Practice problems: a nanobody against fatty acyl-CoA reductase

The target is fatty acyl-CoA reductase from Cannabis sativa.

Target sequence: MELGDLVEYLENKTILITGGAGFVAKMFVEKILRTQPNVKKLYVLLRPSQCNSPPQRFQTQVMEKELFRLLRAKWGKEFDSFIWERVEAVGGDISDENLGIKDAILRDHMFKHIDFIVNCAATTDFFERYNYNKLLLYYLRIIIYIYIY

Starting nanobody, numbered, like the target, sequentially along the chain shown: QVQLQESGGGLVQAGGSLRLSCAASGRTSSIYAMGWFRQAPGKEREFVATIILRDGNTYYTDSVKGRFTISRDNAKNTVYLQMNSLKPDDTAVYYCAASPQSGSSLPREDYYLYWGQGTQVTVSS

The two are predicted to dock like this:
Amino acid sequence: MELGDLVEYLENKTILITGGAGFVAKMFVEKILRTQPNVKKLYVLLRPSQCNSPPQRFQTQVMEKELFRLLRAKWGKEFDSFIWERVEAVGGDISDENLGIKDAILRDHMFKHIDFIVNCAATTDFFERYNYNKLLLYYLRIIIYIYIY
Amino acid sequence: QVQLQESGGGLVQAGGSLRLSCAASGRTSSIYAMGWFRQAPGKEREFVATIILRDGNTYYTDSVKGRFTISRDNAKNTVYLQMNSLKPDDTAVYYCAASPQSGSSLPREDYYLYWGQGTQVTVSS
Repeated sequence: MELGDLVEYLENKTILITGGAGFVAKMFVEKILRTQPNVKKLYVLLRPSQCNSPPQRFQTQVMEKELFRLLRAKWGKEFDSFIWERVEAVGGDISDENLGIKDAILRDHMFKHIDFIVNCAATTDFFERYNYNKLLLYYLRIIIYIYIY
Repeated sequence: QVQLQESGGGLVQAGGSLRLSCAASGRTSSIYAMGWFRQAPGKEREFVATIILRDGNTYYTDSVKGRFTISRDNAKNTVYLQMNSLKPDDTAVYYCAASPQSGSSLPREDYYLYWGQGTQVTVSS
């Protein structure tokens, strides 16, 4: 697969990223936003916390980290709006039924519009429940792209 | 960061009206939606209304439709909640909330990143 083909893969795509604020998930989110700014939406699944909402956790545990320094430098005062136009932090857990998403309206909307799932969590049970034939192939292509660049 | 300040709460007789205001300050250009939640004593905080700042689209919980109107003044970074035909059941602390997320589930409390201190609304029978 040529790099040009990979770079165009995510234009106008909706992606679910599991593993939340973990190291691999942060790398995926940063790389996608930096190299694929025309992605439509990134849903980032974050385990529930009594102290912080999902967007608060995403802001403090992901957006403010050193890993995002290149995006902050590129977008300047537009950095926050660039991220939030593309990212929605969602409370849930990949190990739970329906990803632990209690809100039926949000859940149905997400599943209707998701094109790809990038599983940065330890479990593979999710893939069996949703039968995404091409998911593993896209997952591997995204990982290869991130590690090569 | 964003700070939210509510005003306009108070005591009103049933059938009366109040207008709540919420002024946003700080990094307000990142705000996608602003809205109102309320919490009655002994109950969970519940969604009331929200407005998307860019296009003016509004969303209401069913119990306030036709009685409450949310509006915006983007020049002042302020949203308003006009509350008409008030009922004792509307008695609560009303909280302003704002989110930077261009999300699809605006009634959810956990999508709002910024919160005000709350303003008391009491509707006497």

The structures here, and every change in binding, are a computational model's predictions, not observations.

1. Problem: The starting nanobody is the first baseline. Pro100 and Tyr114 both sit in its CDR3 loop. Pro100 packs against the target's Trp84, while Tyr114 makes only slight contact with the target's Gln59. Does the Pro100Arg, Tyr114Arg variant still hold onto the target as well as before? Solution: No, it is predicted to hold on far less well, so the baseline stays. The model no longer places either arginine with confidence. One likely reason is that a charged side chain is a poor substitute for a nonpolar proline against an aromatic tryptophan, but the two edits came together and their effects can't be separated.

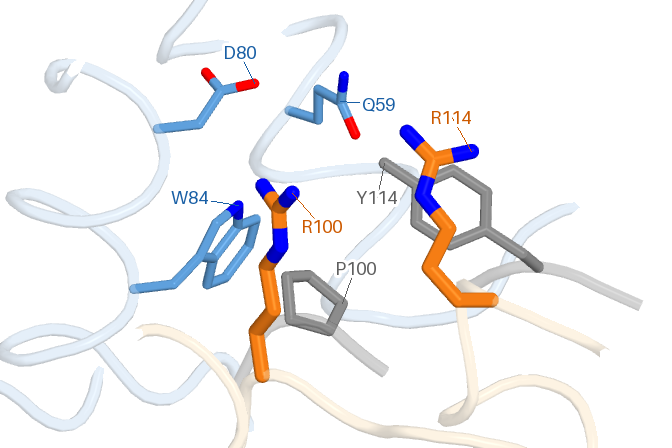
Close-up of Pro100Arg and Tyr114Arg, with old side chains in gray, new ones in orange, and the target's Gln59, Asp80 and Trp84 in blue. Each close-up shows one of several predicted models, with close polar atoms joined by dashes; the text follows the consensus of the predictions, so the two can differ.

2. Problem: Asp110, also in CDR3, packs against the target's Pro54. If it isn't too much trouble, could you let me know whether Asp110Arg is likely to hurt the interaction with the target? Solution: Yes, it likely hurts it, and the predicted loss is plain. The baseline stays. Arg110 has no reliably modelled position. The edit replaces a short acidic side chain with a long basic one, and this spot perhaps suits neither the added length nor the reversed charge.

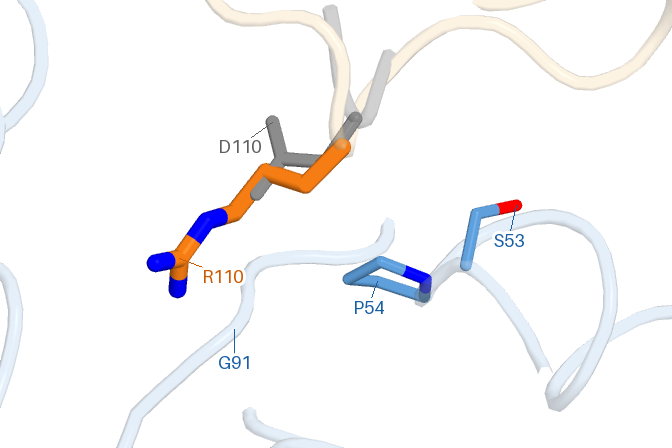
Close-up of Asp110Arg, with the target's Ser53, Pro54 and Gly91.

3. Problem: Ser104 in CDR3 rests against His109, on a helix of the target. Hey, Ser104Pro: good idea or bad idea for binding? Solution: Good idea; predicted affinity rises, and this variant becomes the new baseline. Pro104 still touches the target's His109 and now reaches Leu106 as well. Elsewhere in CDR3, the backbone of Leu113 gains a hydrogen bond to the target's Gln56. Proline is less polar than serine, which probably suits a surface that includes a leucine.

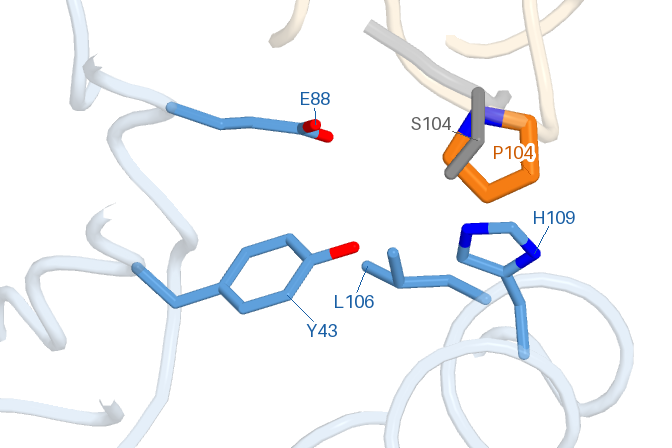
Close-up of Ser104Pro, with the target's Tyr43, Glu88, Leu106 and His109.

4. Problem: In CDR3, Ser105 hydrogen-bonds to the target's Asp103, and Tyr114 lightly touches the target's Gln59. If you can, please tell me: with the Ser105Asn, Tyr114Pro variant, does the binder become less sticky toward the target? Solution: Yes, much less sticky, according to the prediction, and the baseline stays. Neither new side chain is placed with confidence. Asparagine can also form hydrogen bonds, so the loss of Ser105 is not an obvious explanation. Proline removes the aromatic ring at 114, but the paired edits don't show which change matters.

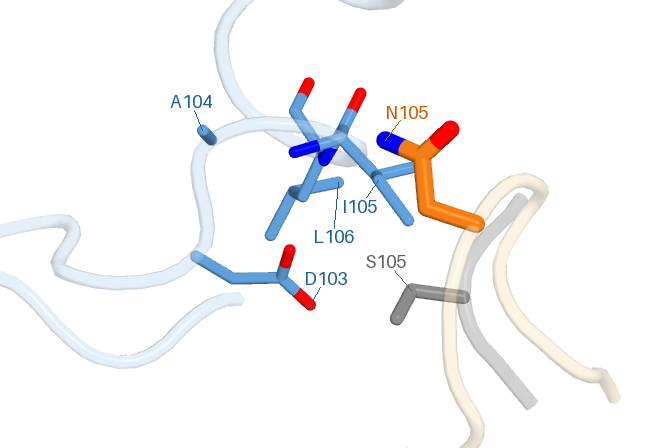
Close-up of Ser105Asn, laid onto the earlier design's pose, with the target's Asp103, Ala104, Ile105 and Leu106.

5. Problem: Arg27 in CDR1 forms a salt bridge with the target's Asp80 and a hydrogen bond to the backbone of its Lys77. Gln101 in CDR3 packs against the target's Pro55, Trp84 and Glu88, and its side chain hydrogen-bonds to the backbone of Ala89, on a strand of the target. Does the Arg27Gln, Gln101Asn variant still hold onto the target as well as before? Solution: No, the model expects it to hold on far less well. The baseline stays, and neither new residue has a dependable position. Asparagine is shorter than glutamine and may fill the space at 101 less well, while glutamine at 27 gives up a positive charge. The pair leaves open which edit does the harm.

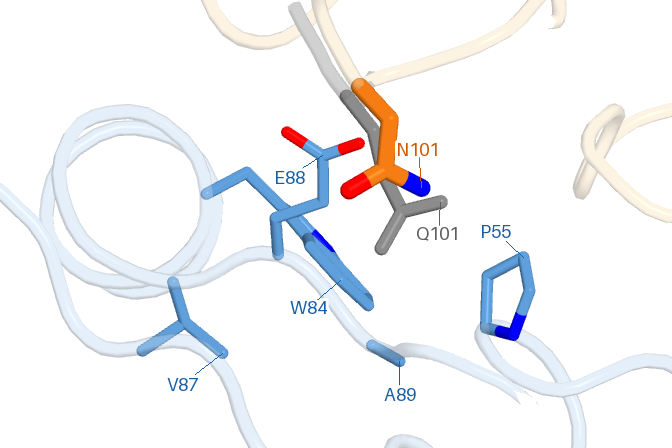
Close-up of Gln101Asn, with the target's Pro55, Trp84, Val87, Glu88 and Ala89.

6. Problem: Gln101 still makes the contacts just described, with Pro55, Trp84, Glu88 and the backbone of Ala89 on the target. Could you let me know whether Gln101Trp, on its own, is likely to hurt the interaction? Solution: Yes, it likely hurts it badly, by prediction, and the baseline stays. The model finds no reliable placement for Trp101. Tryptophan is much larger than glutamine, so it may simply be too bulky for this spot.

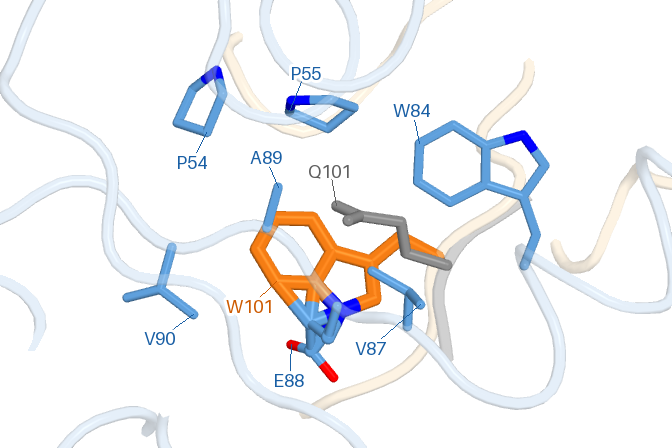
Close-up of Gln101Trp, with the target's Pro54, Pro55, Trp84, Val87, Glu88, Ala89 and Val90.

7. Problem: Arg27 pairs with the target's Asp80 and hydrogen-bonds to the backbone of Lys77. Hey, Arg27Lys: good idea or bad idea for binding? Solution: Neither, really. Predicted binding holds about steady, and the baseline stays. Lys27 keeps the salt bridge with the target's Asp80 but loses the hydrogen bond to Lys77. Keeping the positive charge is probably enough here.

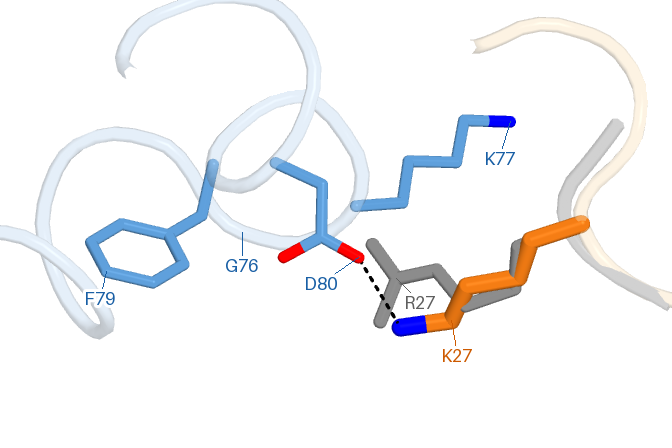
Close-up of Arg27Lys, with the target's Gly76, Lys77, Phe79 and Asp80.

8. Problem: Arg108 in CDR3 packs against the target's Asp103 and forms a salt bridge with it, while Tyr114 lightly touches the target's Gln59. With the Arg108Lys, Tyr114Ala variant, does the binder become less sticky toward the target? Solution: Yes, less sticky, the model predicts, and the baseline stays. Lys108 still packs against Asp103 but without the salt bridge, and Ala114 has no steady contact. The whole binder also shifts. Arg27 and Arg54 form salt bridges with the target's Glu64 and Glu85, and Tyr32 packs against Glu85. In exchange, Ser102 loses its hydrogen bond to the target's Lys41, and Leu113 loses both its backbone hydrogen bond to Gln56 and its packing on Gln59. The new contacts apparently don't make up for the lost ones, though neither edit can be blamed alone.

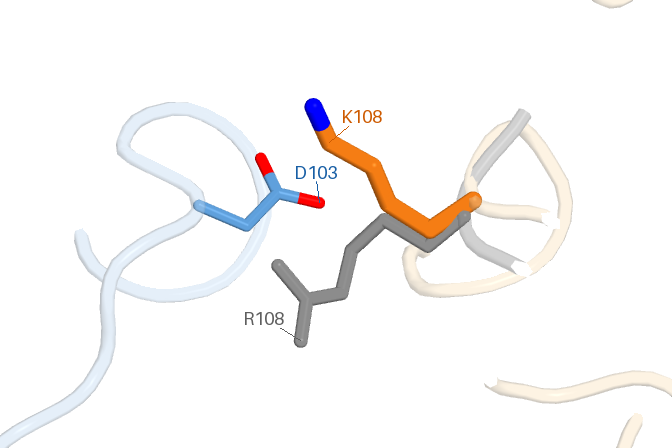
Close-up of Arg108Lys, with the target's Asp103.

9. Problem: Tyr114 has only its light contact with the target's Gln59. Does the Tyr114Leu variant, with no other edit, still hold onto the target as well as before? Solution: No, it is predicted to hold on far less well, and the baseline stays. Leu114 isn't placed with confidence. Leucine lacks tyrosine's aromatic ring and hydroxyl group, but so slight a contact does not explain so large a loss.

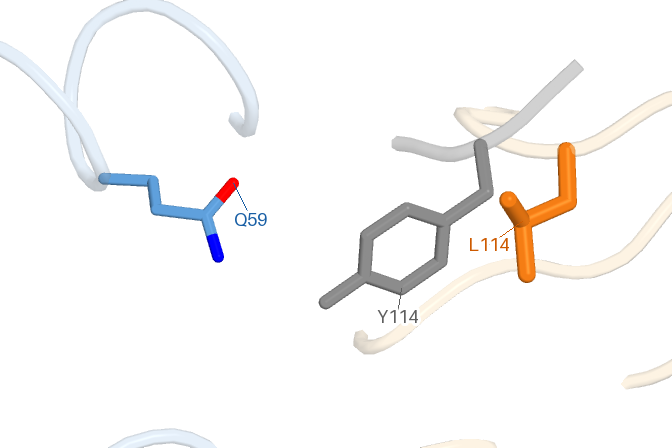
Close-up of Tyr114Leu, with the target's Gln59.

10. Problem: Gln101 combines packing on the target's Pro55, Trp84 and Glu88 with a hydrogen bond to the backbone of Ala89. Is Gln101Leu likely to hurt the interaction with the target? Solution: Yes, it likely hurts it; the model predicts a plain loss, and the baseline stays. Leu101 packs against the same three target residues, but the hydrogen bond is gone. Leucine's side chain cannot form one, which is the likely cause.

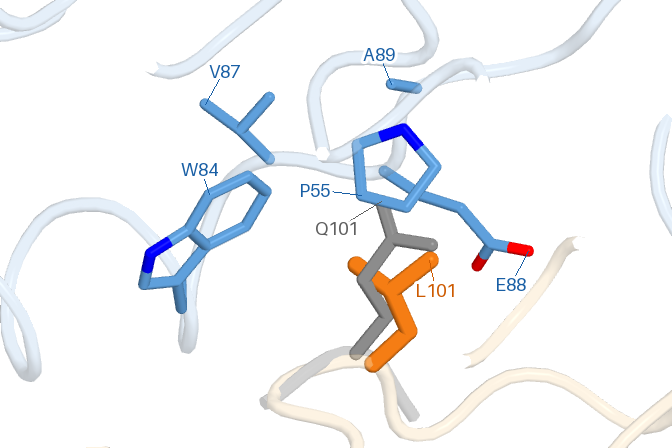
Close-up of Gln101Leu, with the target's Pro55, Trp84, Val87, Glu88 and Ala89.

11. Problem: In CDR1, Arg27 holds the target's Asp80 and the backbone of Lys77, and Ser30 packs against the same Asp80. Hey, Arg27Tyr with Ser30Lys: good idea or bad idea for binding? Solution: Bad idea; predicted binding drops sharply, and the baseline stays. Neither new side chain settles into a trustworthy position. The variant moves the positive charge from 27 to 30, which may not serve the target's Asp80 equally well, but the contacts don't settle the matter or separate the two edits.

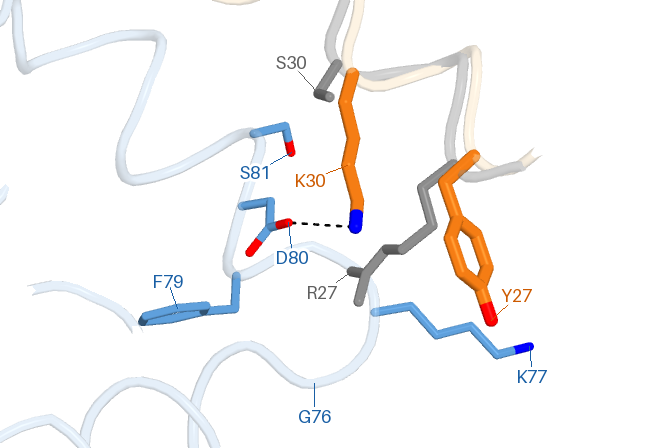
Close-up of Ser30Lys and Arg27Tyr, with the target's Gly76, Lys77, Phe79, Asp80 and Ser81.

12. Problem: Ser30 packs against the target's Asp80, and Gln101 keeps its packing and its hydrogen bond to the backbone of Ala89. With the Ser30Tyr, Gln101His variant, does the binder become less sticky toward the target? Solution: No, it becomes much stickier in the model's prediction, and this variant is the new baseline. Tyr30 packs against the target's Ser81 and Trp84 as well as Asp80. His101 keeps every contact Gln101 had. Arg27 trades its salt bridge with Asp80 for one with the target's Glu78, and the backbone of Tyr112 gains a hydrogen bond to Ser53. The larger, aromatic Tyr30 probably contributes through its wider contact, but the share owed to each edit is unknown.

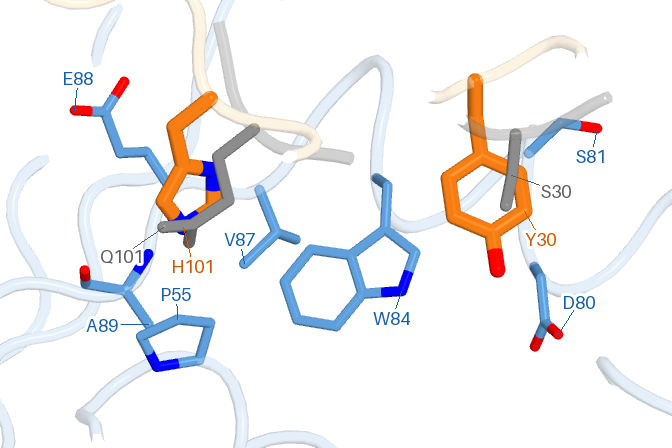
Close-up of Gln101His and Ser30Tyr, with the target's Pro55, Asp80, Ser81, Trp84, Val87, Glu88 and Ala89.

13. Problem: Tyr111 in CDR3 packs against the target's Glu88 and hydrogen-bonds to it. Does the Tyr111Arg variant still hold onto the target as well as before? Solution: Yes, and much better, by the model's estimate. It becomes the new baseline. Arg111 packs against the target's Glu88 and Leu106 and forms a salt bridge with Glu88. Pairing a positive side chain with an acidic one is the likely gain.

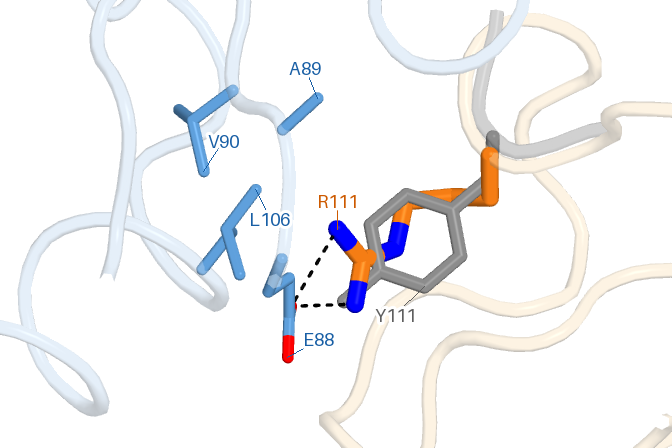
Close-up of Tyr111Arg, with the target's Glu88, Ala89, Val90 and Leu106.

14. Problem: Asp55 in CDR2 has no steady contact with the target. His101 packs against the target's Pro55, Trp84 and Glu88 and hydrogen-bonds to the backbone of Ala89. Is the Asp55Gly, His101Tyr variant likely to hurt the interaction? Solution: Yes, it likely hurts it, with a plain predicted loss, and the baseline stays. Tyr101 keeps all of His101's contacts, and Gly55 touches nothing steadily. Ser102 loses its hydrogen bond to the target's Lys41, which may account for part of the drop. The contacts don't show which edit is responsible.

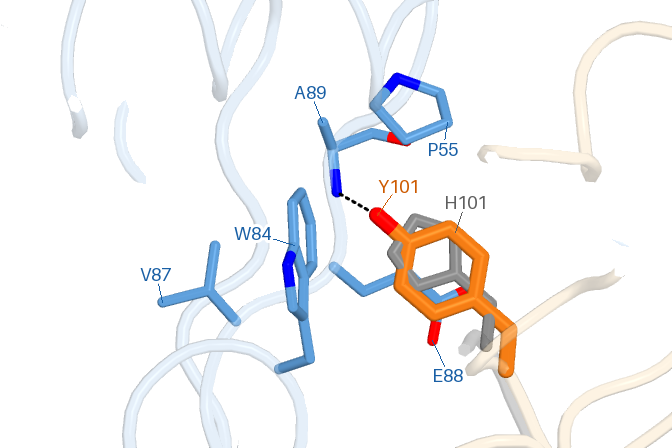
Close-up of His101Tyr, with the target's Pro55, Trp84, Val87, Glu88 and Ala89.

15. Problem: Ser29 in CDR1 hydrogen-bonds to Ser81, on a helix of the target. Hey, Ser29Leu: good idea or bad idea for binding? Solution: Neither; binding is predicted to hold about steady, and the baseline stays. Leu29 has no steady contact with the target, so the hydrogen bond from Ser29 probably adds little.

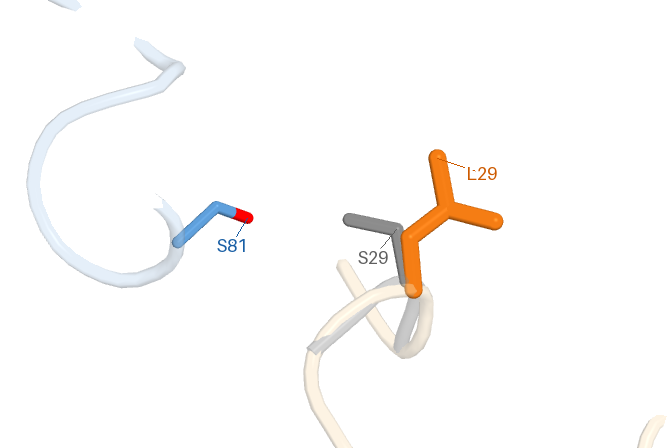
Close-up of Ser29Leu, with the target's Ser81.

16. Problem: Arg27 now forms a salt bridge with the target's Glu78. It also packs against the target's Lys77 and hydrogen-bonds to its backbone, though the two positive charges lie close together. With the Arg27Gln variant, does the binder become less sticky toward the target? Solution: No, about equally sticky, as far as the model can tell, and the baseline stays. Gln27 hydrogen-bonds to the target's Glu78 and Ser81, while Ser29 loses its own bond to Ser81. The new hydrogen bonds, and relief from the like charge of Lys77, may offset the lost salt bridge.

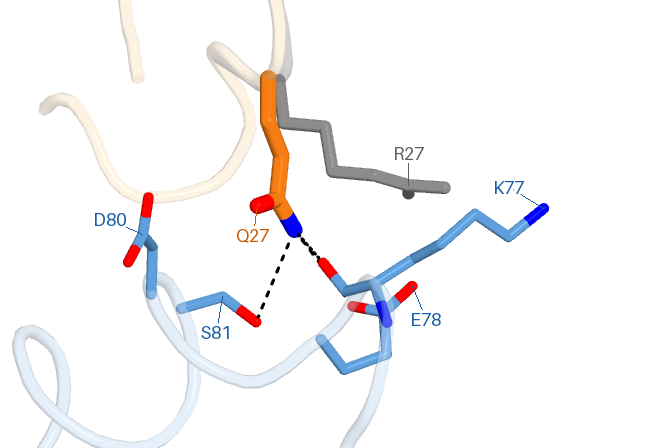
Close-up of Arg27Gln, with the target's Lys77, Glu78, Asp80 and Ser81.

17. Problem: Leu113 in CDR3 packs against the target's Pro55, Gln56, Gln59 and Trp84, and its backbone hydrogen-bonds to Gln56. Does the Leu113Thr variant still hold onto the target as well as before? Solution: No, it is expected to hold on far less well, and the baseline stays. Thr113 has no confidently modelled position. Threonine is smaller and more polar than leucine, so it probably packs less well among these residues.

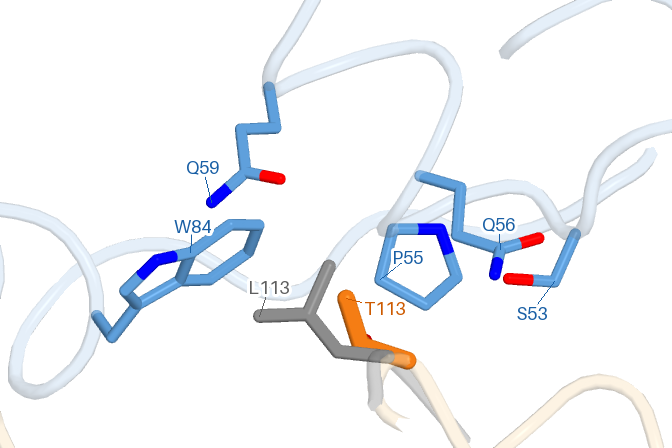
Close-up of Leu113Thr, laid onto the earlier design's pose, with the target's Ser53, Pro55, Gln56, Gln59 and Trp84.

18. Problem: Gly103 in CDR3 comes only lightly against the target's Glu88 and His109. Is Gly103Lys likely to hurt the interaction with the target? Solution: Yes, it likely hurts it severely, in the model's view, and the baseline stays. Lys103 finds no steady contact, even with the acidic Glu88 nearby. The backbone of Gln1 loses its hydrogen bond to the target's Asp80, and Ser102 loses its bond to Lys41. Glycine has no side chain, so there may be little room here for a long one.

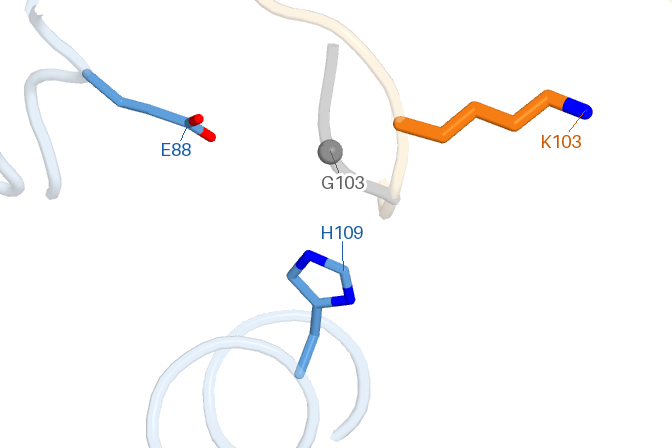
Close-up of Gly103Lys, with the target's Glu88 and His109.

The best design overall is therefore the variant from problem 13. It carries Ser30Tyr, Gln101His, Ser104Pro and Tyr111Arg, and its predicted binding is far better than the starting nanobody's.

Final nanobody: QVQLQESGGGLVQAGGSLRLSCAASGRTSYIYAMGWFRQAPGKEREFVATIILRDGNTYYTDSVKGRFTISRDNAKNTVYLQMNSLKPDDTAVYYCAASPHSGPSLPREDRYLYWGQGTQVTVSS

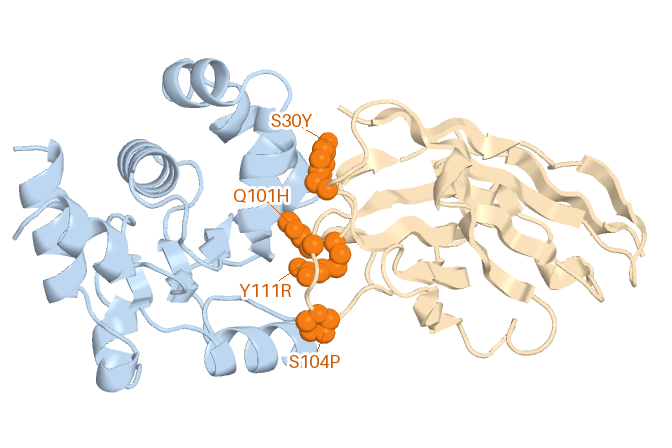
The whole final complex, with the target in pale blue, the binder in pale orange, and the side chains that differ from the start as orange spheres.

What does this target want from a binder? The predictions favor a CDR3 that carries most of the interface, with CDR1 in support. Position 113 needs a nonpolar side chain such as leucine against the target's Pro55 and Trp84; threonine alone costs a great deal. Position 111 favors arginine, facing the target's Glu88. Position 104 favors proline against Leu106 and His109.

Position 101 favors a mid-sized side chain that both packs and hydrogen-bonds to the backbone of Ala89. Leucine loses that bond, and tryptophan is probably too large. Histidine does well, but it arrived together with Tyr30, so the credit for either is shared. Tyrosine at 101 was tried only alongside Asp55Gly, and asparagine only alongside Arg27Gln, so the doubt about each remains.

Tyr114 is best kept: leucine alone is costly, and the variants with arginine, proline or alanine there also lose, though each carried a second edit. Gly103 and Asp110 are best left free of long, positive side chains. Position 27 is more forgiving, since lysine and glutamine each do about as well as arginine when changed alone, and position 29 accepts leucine. Pro100, Ser105 and Arg108 make sensible contacts with the target's Trp84 and Asp103, but they were changed only in pairs, so their separate worth remains open.